Substitutions in a minibinder against a Rathayibacter low-complexity protein

A phenylalanine at the end of a helix marked the binding site on the target, a low-complexity protein from Rathayibacter. It belonged to a largely nonpolar surface bordered by arginines and a loop. Every structure and binding outcome described here was computed, and none was measured.

Target sequence: MRAAIPAPRLDPLRLDSLAEGFAGDLGAREHAEGLHFDGVDLTGVDLTAVSISECVLSAAVLSGAQLRAASVVESRVERIDVPGLSAARSRWRSVELLGSRLGSAELYESTLEQVRITDCKLGYVNLRGAALRDVLLERCTIDELDLGGATGARVRLVDCDVRSLELGGARLEHLDLRGAELHVLGGLDGLRGAALTELQLSLMLPLFAQHFGVQVLG

Starting binder, a helical protein of 92 residues: SAAEDRKMLNKILREFFIKYLRFLADADDLADDGADDDEAEAFWDAEEKDLKKAYEDLKAEASNEDLEEIALNLYEAVHEALKEEYEKTFLN

This is the structural model for those sequences.
Amino acid sequence: MRAAIPAPRLDPLRLDSLAEGFAGDLGAREHAEGLHFDGVDLTGVDLTAVSISECVLSAAVLSGAQLRAASVVESRVERIDVPGLSAARSRWRSVELLGSRLGSAELYESTLEQVRITDCKLGYVNLRGAALRDVLLERCTIDELDLGGATGARVRLVDCDVRSLELGGARLEHLDLRGAELHVLGGLDGLRGAALTELQLSLMLPLFAQHFGVQVLG
Amino acid sequence: SAAEDRKMLNKILREFFIKYLRFLADADDLADDGADDDEAEAFWDAEEKDLKKAYEDLKAEASNEDLEEIALNLYEAVHEALKEEYEKTFLN
């Protein structure tokens, strides 16, 4: 059972010898490369279509920042506390999000490839219509994870608590949910090909009954 | 007894849940492999027959009419869902 599910393939990030980055180095449709942004204030900054490569963002203030269509490659974001991340139709490749809190994350129709999200508290994550390949969430607490219509392969949750998971229309090959505690599940058709433990399957029976309108009495 | 009824209910739910999920995965695989019309029809015929057999076996095993009704309702709902998926995946 366990050995049948391919794990996300995550190449190590090499982010050393970075120069100091300042808020002025980031702007809409601009490119930033090889910089470490430590504690920078990006409140309300228009970062639409920004290109960020080989950077580290530590404890950045991102309230109100606009990241629609942003491209973030081979970078790490850590220790941010953001009420709402606006990043629809963005691209994230070889990215780590570490030790952070997001009240919401608008990422619909985005592309995530080789993404690790670790030790984060996430409110509402909107990944509707996203393309996900080699994505790992570990030790996260998530209020709502919406993967409706998402496509891709090798998405794994390890030691996560997800209050609500939406999968309607999703087509995710090798979706490994065995490491997640799930409380509410919508869109059971999206579980096609998912990996579940026997205990998870048994605990989901009432949800399956509700999905098909069958009363479970007793 | 109530414990026996609960066990039978879980068996009914589990049987249909597994068949539902397996069908969805197998249909995707068959479509990805480029199945022709004959292969798709054979797949549907086999799965529809298997689902009906599972229903009949569960109905025969059910100890009371409430459990029989649940099995029927679930069978009909799952059958409709699978038919919709089959039509969406292979027809048109």

Design 1 introduced Val78Arg in the binder's third helix, where valine had rested against that phenylalanine, target Phe212. With this substitution, predicted affinity fell far below that of the starting binder, which remained the current lead. No reliable bound arrangement emerged. A long, charged side chain probably could not be accommodated against the aromatic ring.

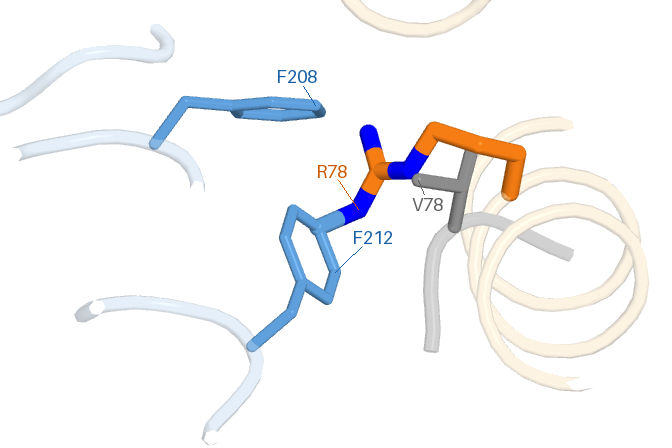
Val78Arg beside target Phe208 and Phe212, with the old side chain in gray, the new one in orange and target residues in blue. Only one of the repeated predictions is pictured each time, with dashes for its possible hydrogen bonds; only those that persist from model to model count as bonds in the text.

Design 2 placed Leu9Glu in the first helix, where leucine had touched Val216 of the target loop. This binder was expected to bind about as avidly as the current lead, and it was not kept. Glutamate retained the Val216 contact, reached target Leu217 and hydrogen-bonded to its backbone, without evident benefit in this setting.

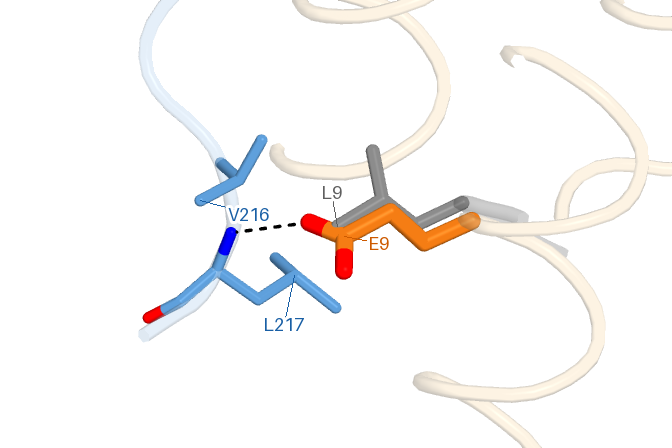
Leu9Glu beside target Val216 and Leu217.

Design 3 carried Tyr20Trp, at a first-helix position that had contacted target Phe208 and Phe212. Its modelled binding was stronger, and it became the current lead. Tryptophan kept both phenylalanines and added target Leu188, Asp189 and His211. The larger indole ring probably covered this partly aromatic surface more completely than tyrosine had.

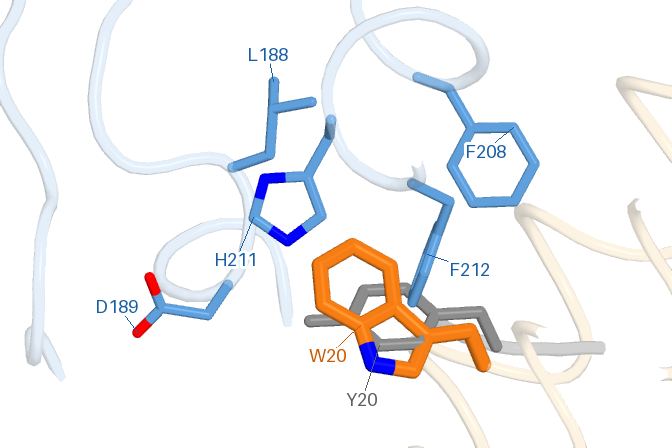
Tyr20Trp among target Leu188, Asp189, Phe208, His211 and Phe212.

Design 4 combined Arg22Lys, Leu24Thr, Asp28Ala and Val78Phe. Binder Arg22 had made no stable contact, Leu24 had touched target Asp189 and Arg192, Asp28 had formed salt bridges with target Arg171 and Arg192, and Val78 had met target Phe212. Against the current lead, the set was predicted to make a far poorer binder and was dropped. The complex could not be placed with confidence. Lost charge pairing or crowding at Phe212 could have been responsible, but neither was isolated.

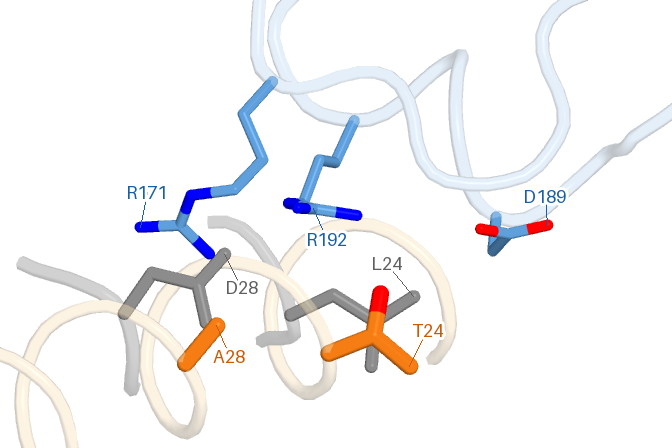
Leu24Thr and Asp28Ala near target Arg171, Asp189 and Arg192.

Design 5 repeated Leu9Glu, now alongside Trp20, again replacing the leucine that lay against target Val216. The prediction flagged an affinity gain, and this design became the current lead. Glu9 once more touched target Val216 and Leu217, with its carboxylate presumably accepting the hydrogen bond from the Leu217 backbone. Elsewhere, binder Arg14 gained a hydrogen bond to target Ser202. Because Glu9 made the same contacts in design 2, they did not explain the different outcome.

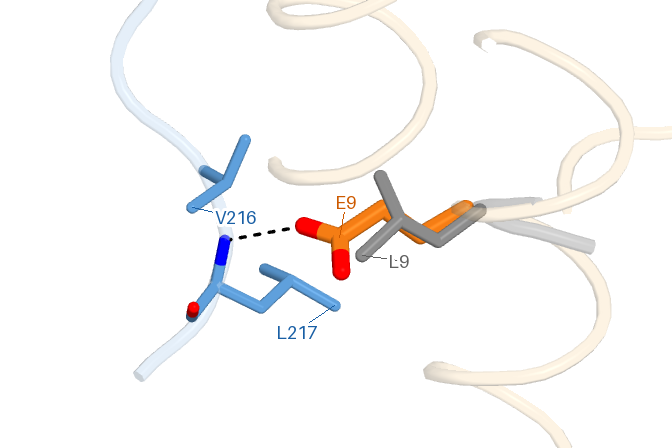
Leu9Glu in design 5, with target Val216 and Leu217.

Design 6 brought together Asp5Tyr, Phe17Trp, Leu21Ile and Leu74Arg. On the target, the aspartate had grazed Leu217 and the phenylalanine had covered Leu201, Met204 and Phe208. Binder Leu21 had met target Leu191 and Arg192, and binder Leu74 had met target Phe208 and Val214. When the binder carried these substitutions, its computed affinity fell sharply, so none was retained. No dependable pose was found. A charge at nonpolar position 74 was one plausible cause, as were the altered shapes at 17 and 21.

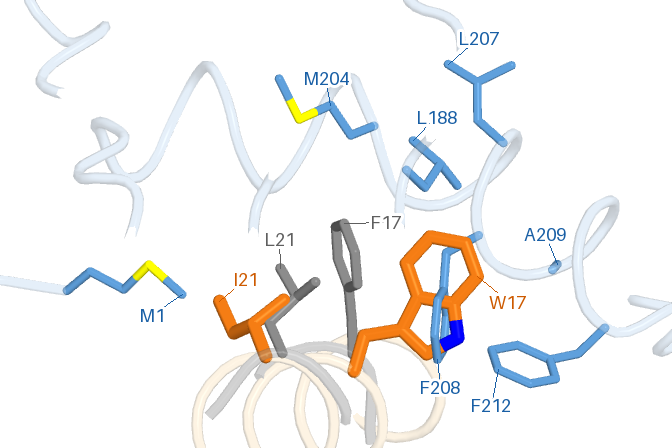
Phe17Trp and Leu21Ile laid onto the earlier design's pose, near target Leu188, Met204, Leu207, Phe208 and Phe212.

Design 7 contained Arg6Lys, Phe17Ser, Ile18Met and Lys52Glu. Binder Phe17 had contacted target Leu201, Met204 and Phe208, Ile18 had touched Leu201, and neither Arg6 nor Lys52 had a lasting partner. This binder was expected to bind more avidly than the current lead and replaced it, carrying all four substitutions forward. Ser17 kept only Phe208, Met18 stayed on Leu201, Lys6 brushed target Leu217, and Glu52 in the second helix remained without steady contact. Binder Leu21 also gained target Phe208, and Leu74 regained target Phe212. Removing the bulky ring may have let neighbouring side chains settle closer, although no single substitution could be credited.

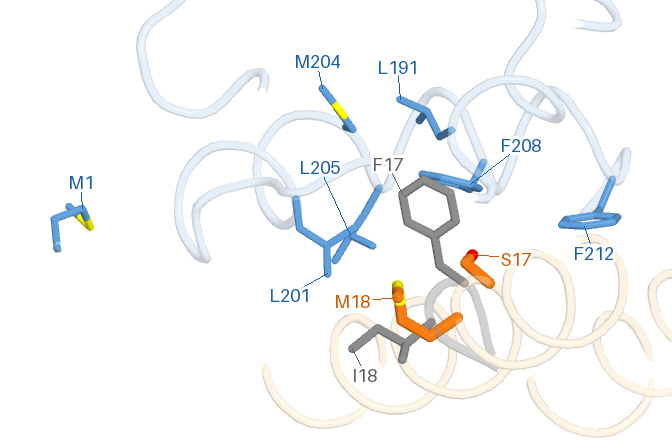
Phe17Ser and Ile18Met near target Leu201, Met204, Leu205 and Phe208.

Design 8 made the single substitution Leu21Phe, where leucine had sat against target Leu191, Arg192 and Phe208. Its modelled binding was much weaker than that of the current lead, which stood. Phenylalanine held only Leu191, and binder Ala25 lost its contact with Arg192. The rigid ring probably fitted poorly in a space suited to leucine.

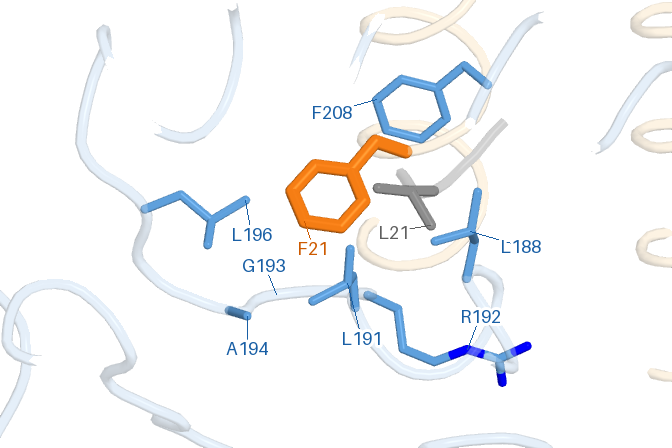
Leu21Phe among target Leu188, Leu191, Arg192 and Phe208.

Design 9 introduced Leu24Met, where leucine had lain along target Asp189 and Arg192. Against the current lead, it was predicted to leave binding essentially unchanged and was not adopted. Methionine kept the same partners, suggesting that either nonpolar chain could cover the carbon portions of these charged residues.

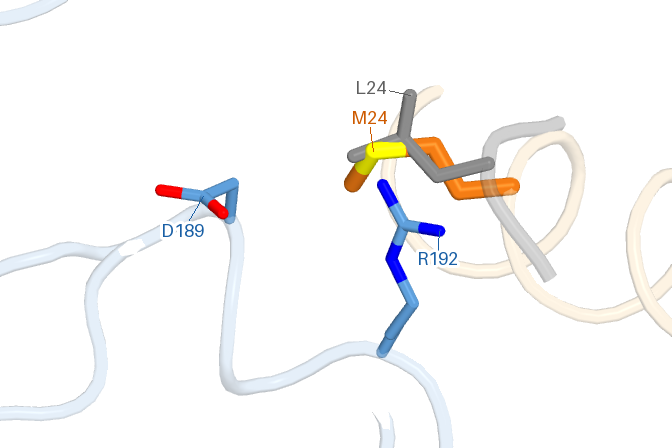
Leu24Met beside target Asp189 and Arg192.

Design 10 carried Leu21Ala, again replacing the leucine that touched target Leu191, Arg192 and Phe208. The prediction flagged a large affinity loss, and leucine stayed. Alanine only skimmed target Arg192 and Gly193, probably leaving a gap. Together with Leu21Phe, this suggested that the position needed a particular size and shape as well as nonpolar character.

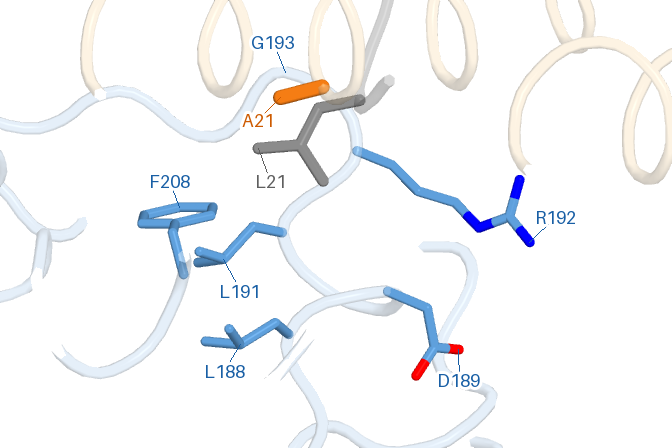
Leu21Ala near target Leu191, Arg192, Gly193 and Phe208.

Design 11 introduced Leu13Ile in the first helix, where leucine had contacted target Leu205 and Ala209. With isoleucine in place, predicted affinity held steady, and the current lead was retained. Ile13 kept Leu205 but lost Ala209, while binder Asp66 and Leu67 reached target Leu217. These small shifts may have offset one another.

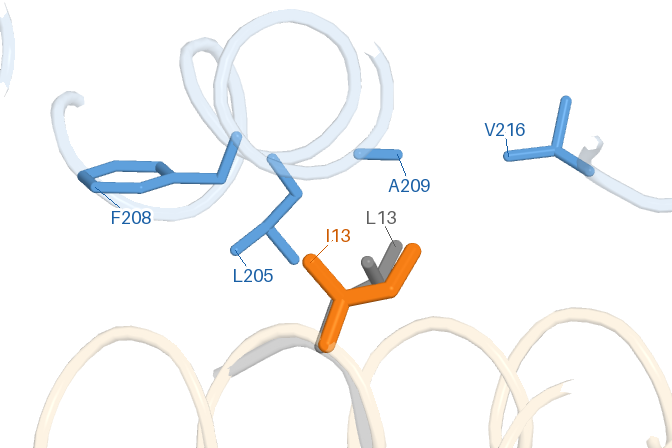
Leu13Ile with target Leu205, Phe208, Ala209 and Val216.

Design 12 placed Ala25Pro in the first helix, where alanine had touched target Arg192. This binder was expected to bind far less avidly than the current lead and was set aside. Proline contacted target Arg192 and Gly193, but binder Leu21 lost Arg192 and Leu24 lost target Asp189. Proline lacks the amide hydrogen used in helical hydrogen bonds, so it probably distorted this stretch.

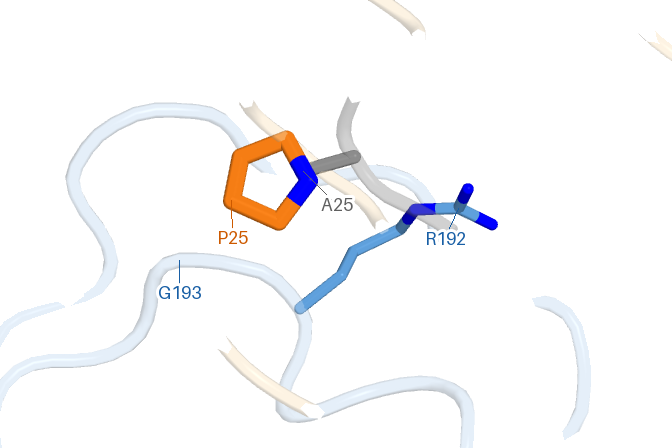
Ala25Pro beside target Arg192 and Gly193.

Design 13 carried Asp5Ser near the binder's amino terminus, where aspartate had made only glancing contact with target Leu217. Its computed binding was on par with that of the current lead, so it was not taken forward. Serine was equally marginal, suggesting that the charge at this edge mattered little.

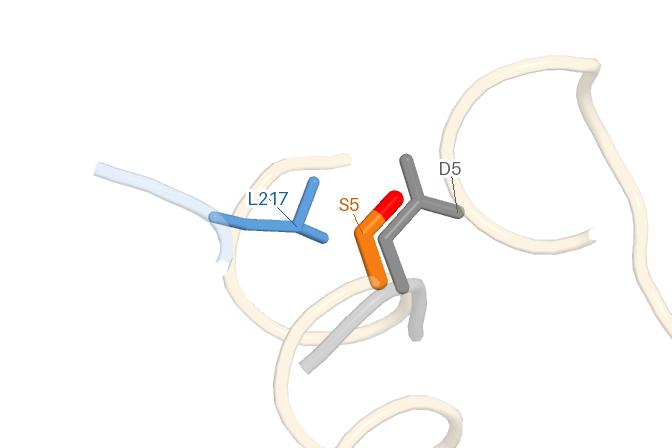
Asp5Ser near target Leu217.

Design 14 combined Glu9Leu, Arg14Lys, Trp20Tyr and Asp66Glu. Binder Glu9 had held target Val216 and Leu217, Arg14 had met target Leu201 and Ser202, Trp20 had spanned the patch around target Phe208 and Phe212, and Asp66 had grazed Leu217. Against the current lead, the result was predicted to be a much poorer binder and was discarded. Leu9 lacked the backbone hydrogen bond, Tyr20 kept only target Asp189 and Phe212, and Glu66 had no stable partner, although Lys14 formed a salt bridge with target Glu198. Reversing two earlier gains was the likely cause, but the effects were not separated.

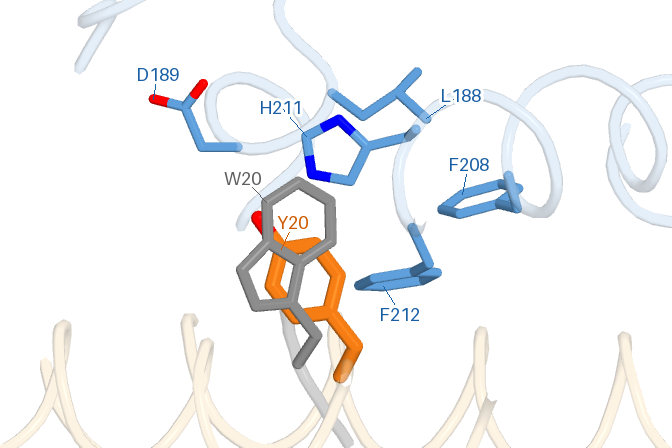
Trp20Tyr among target Leu188, Asp189, Phe208, His211 and Phe212.

Design 15 carried Asp66Glu alone, replacing the third-helix aspartate that had scarcely reached target Leu217. The prediction flagged no appreciable change in affinity, and aspartate was kept. The longer glutamate made fuller contact with Leu217 to no advantage, which suggested that the loss in design 14 arose from its other substitutions.

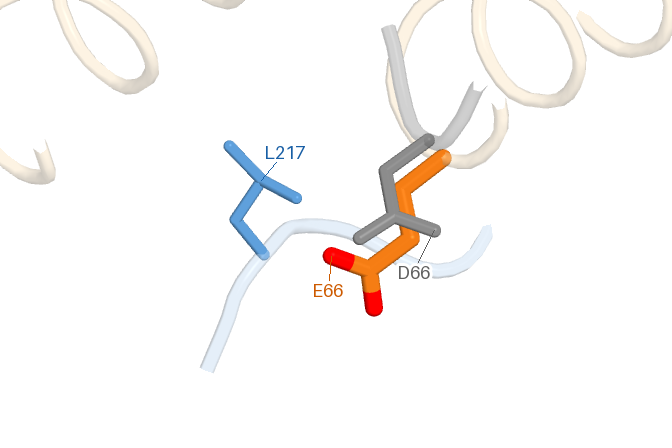
Asp66Glu beside target Leu217.

Design 16 combined Glu9Tyr, Ser17Met, Asn73Met and Ala81Val. On the target, the glutamate had engaged Val216 and Leu217, the serine Phe208 and the asparagine Val214, while the alanine had brushed Phe212. When the binder carried this set, its predicted affinity fell steeply, and the current lead stood. Tyr9 hydrogen-bonded to the backbone of target Gln215 instead of Leu217, and Met17 contacted target Leu201, Met204 and Phe208. Met73 only skimmed target Gly213, while Val81 rested on Phe212. Binder Leu21 lost target Arg192 and Phe208, so renewed bulk at position 17 may have displaced it, though any of the four substitutions could have contributed.

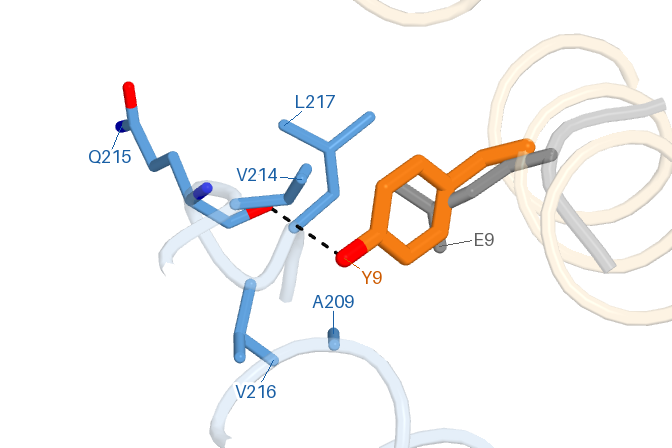
Glu9Tyr near target Val214, Gln215, Val216 and Leu217.

The best binder overall was design 7, which carried Arg6Lys, Leu9Glu, Phe17Ser, Ile18Met, Tyr20Trp and Lys52Glu. It was predicted to bind far better than the starting binder, with a confidently modelled interface.

Final sequence: SAAEDKKMENKILREFSMKWLRFLADADDLADDGADDDEAEAFWDAEEKDLEKAYEDLKAEASNEDLEEIALNLYEAVHEALKEEYEKTFLN

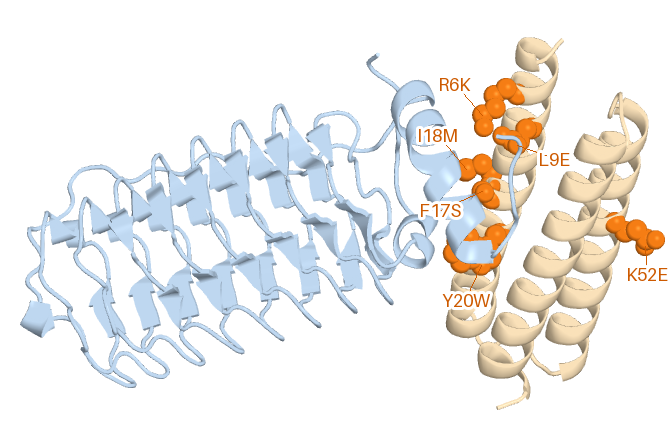
The whole final complex, with the target in pale blue, the binder in pale orange and side chains that differ from the start as orange spheres.

The predictions favored a binder that enclosed target Phe208 and Phe212 with closely fitting nonpolar side chains: tryptophan at 20 and leucine at 21 in the first helix, supported by Leu74, Ala77 and Val78 in the third. At the borders, the best design paired Asp28 with target Arg171 and Arg192, and Asp32 with Arg171. Its Glu9 hydrogen-bonded to the target loop, a substitution that helped only once Trp20 was present. A small residue at 17 was favored as part of a group, and positions 5, 13, 24 and 66 tolerated the modest changes tried. The predictions argued against arginine at 78, proline at 25, and either an aromatic ring or a much shorter side chain at 21.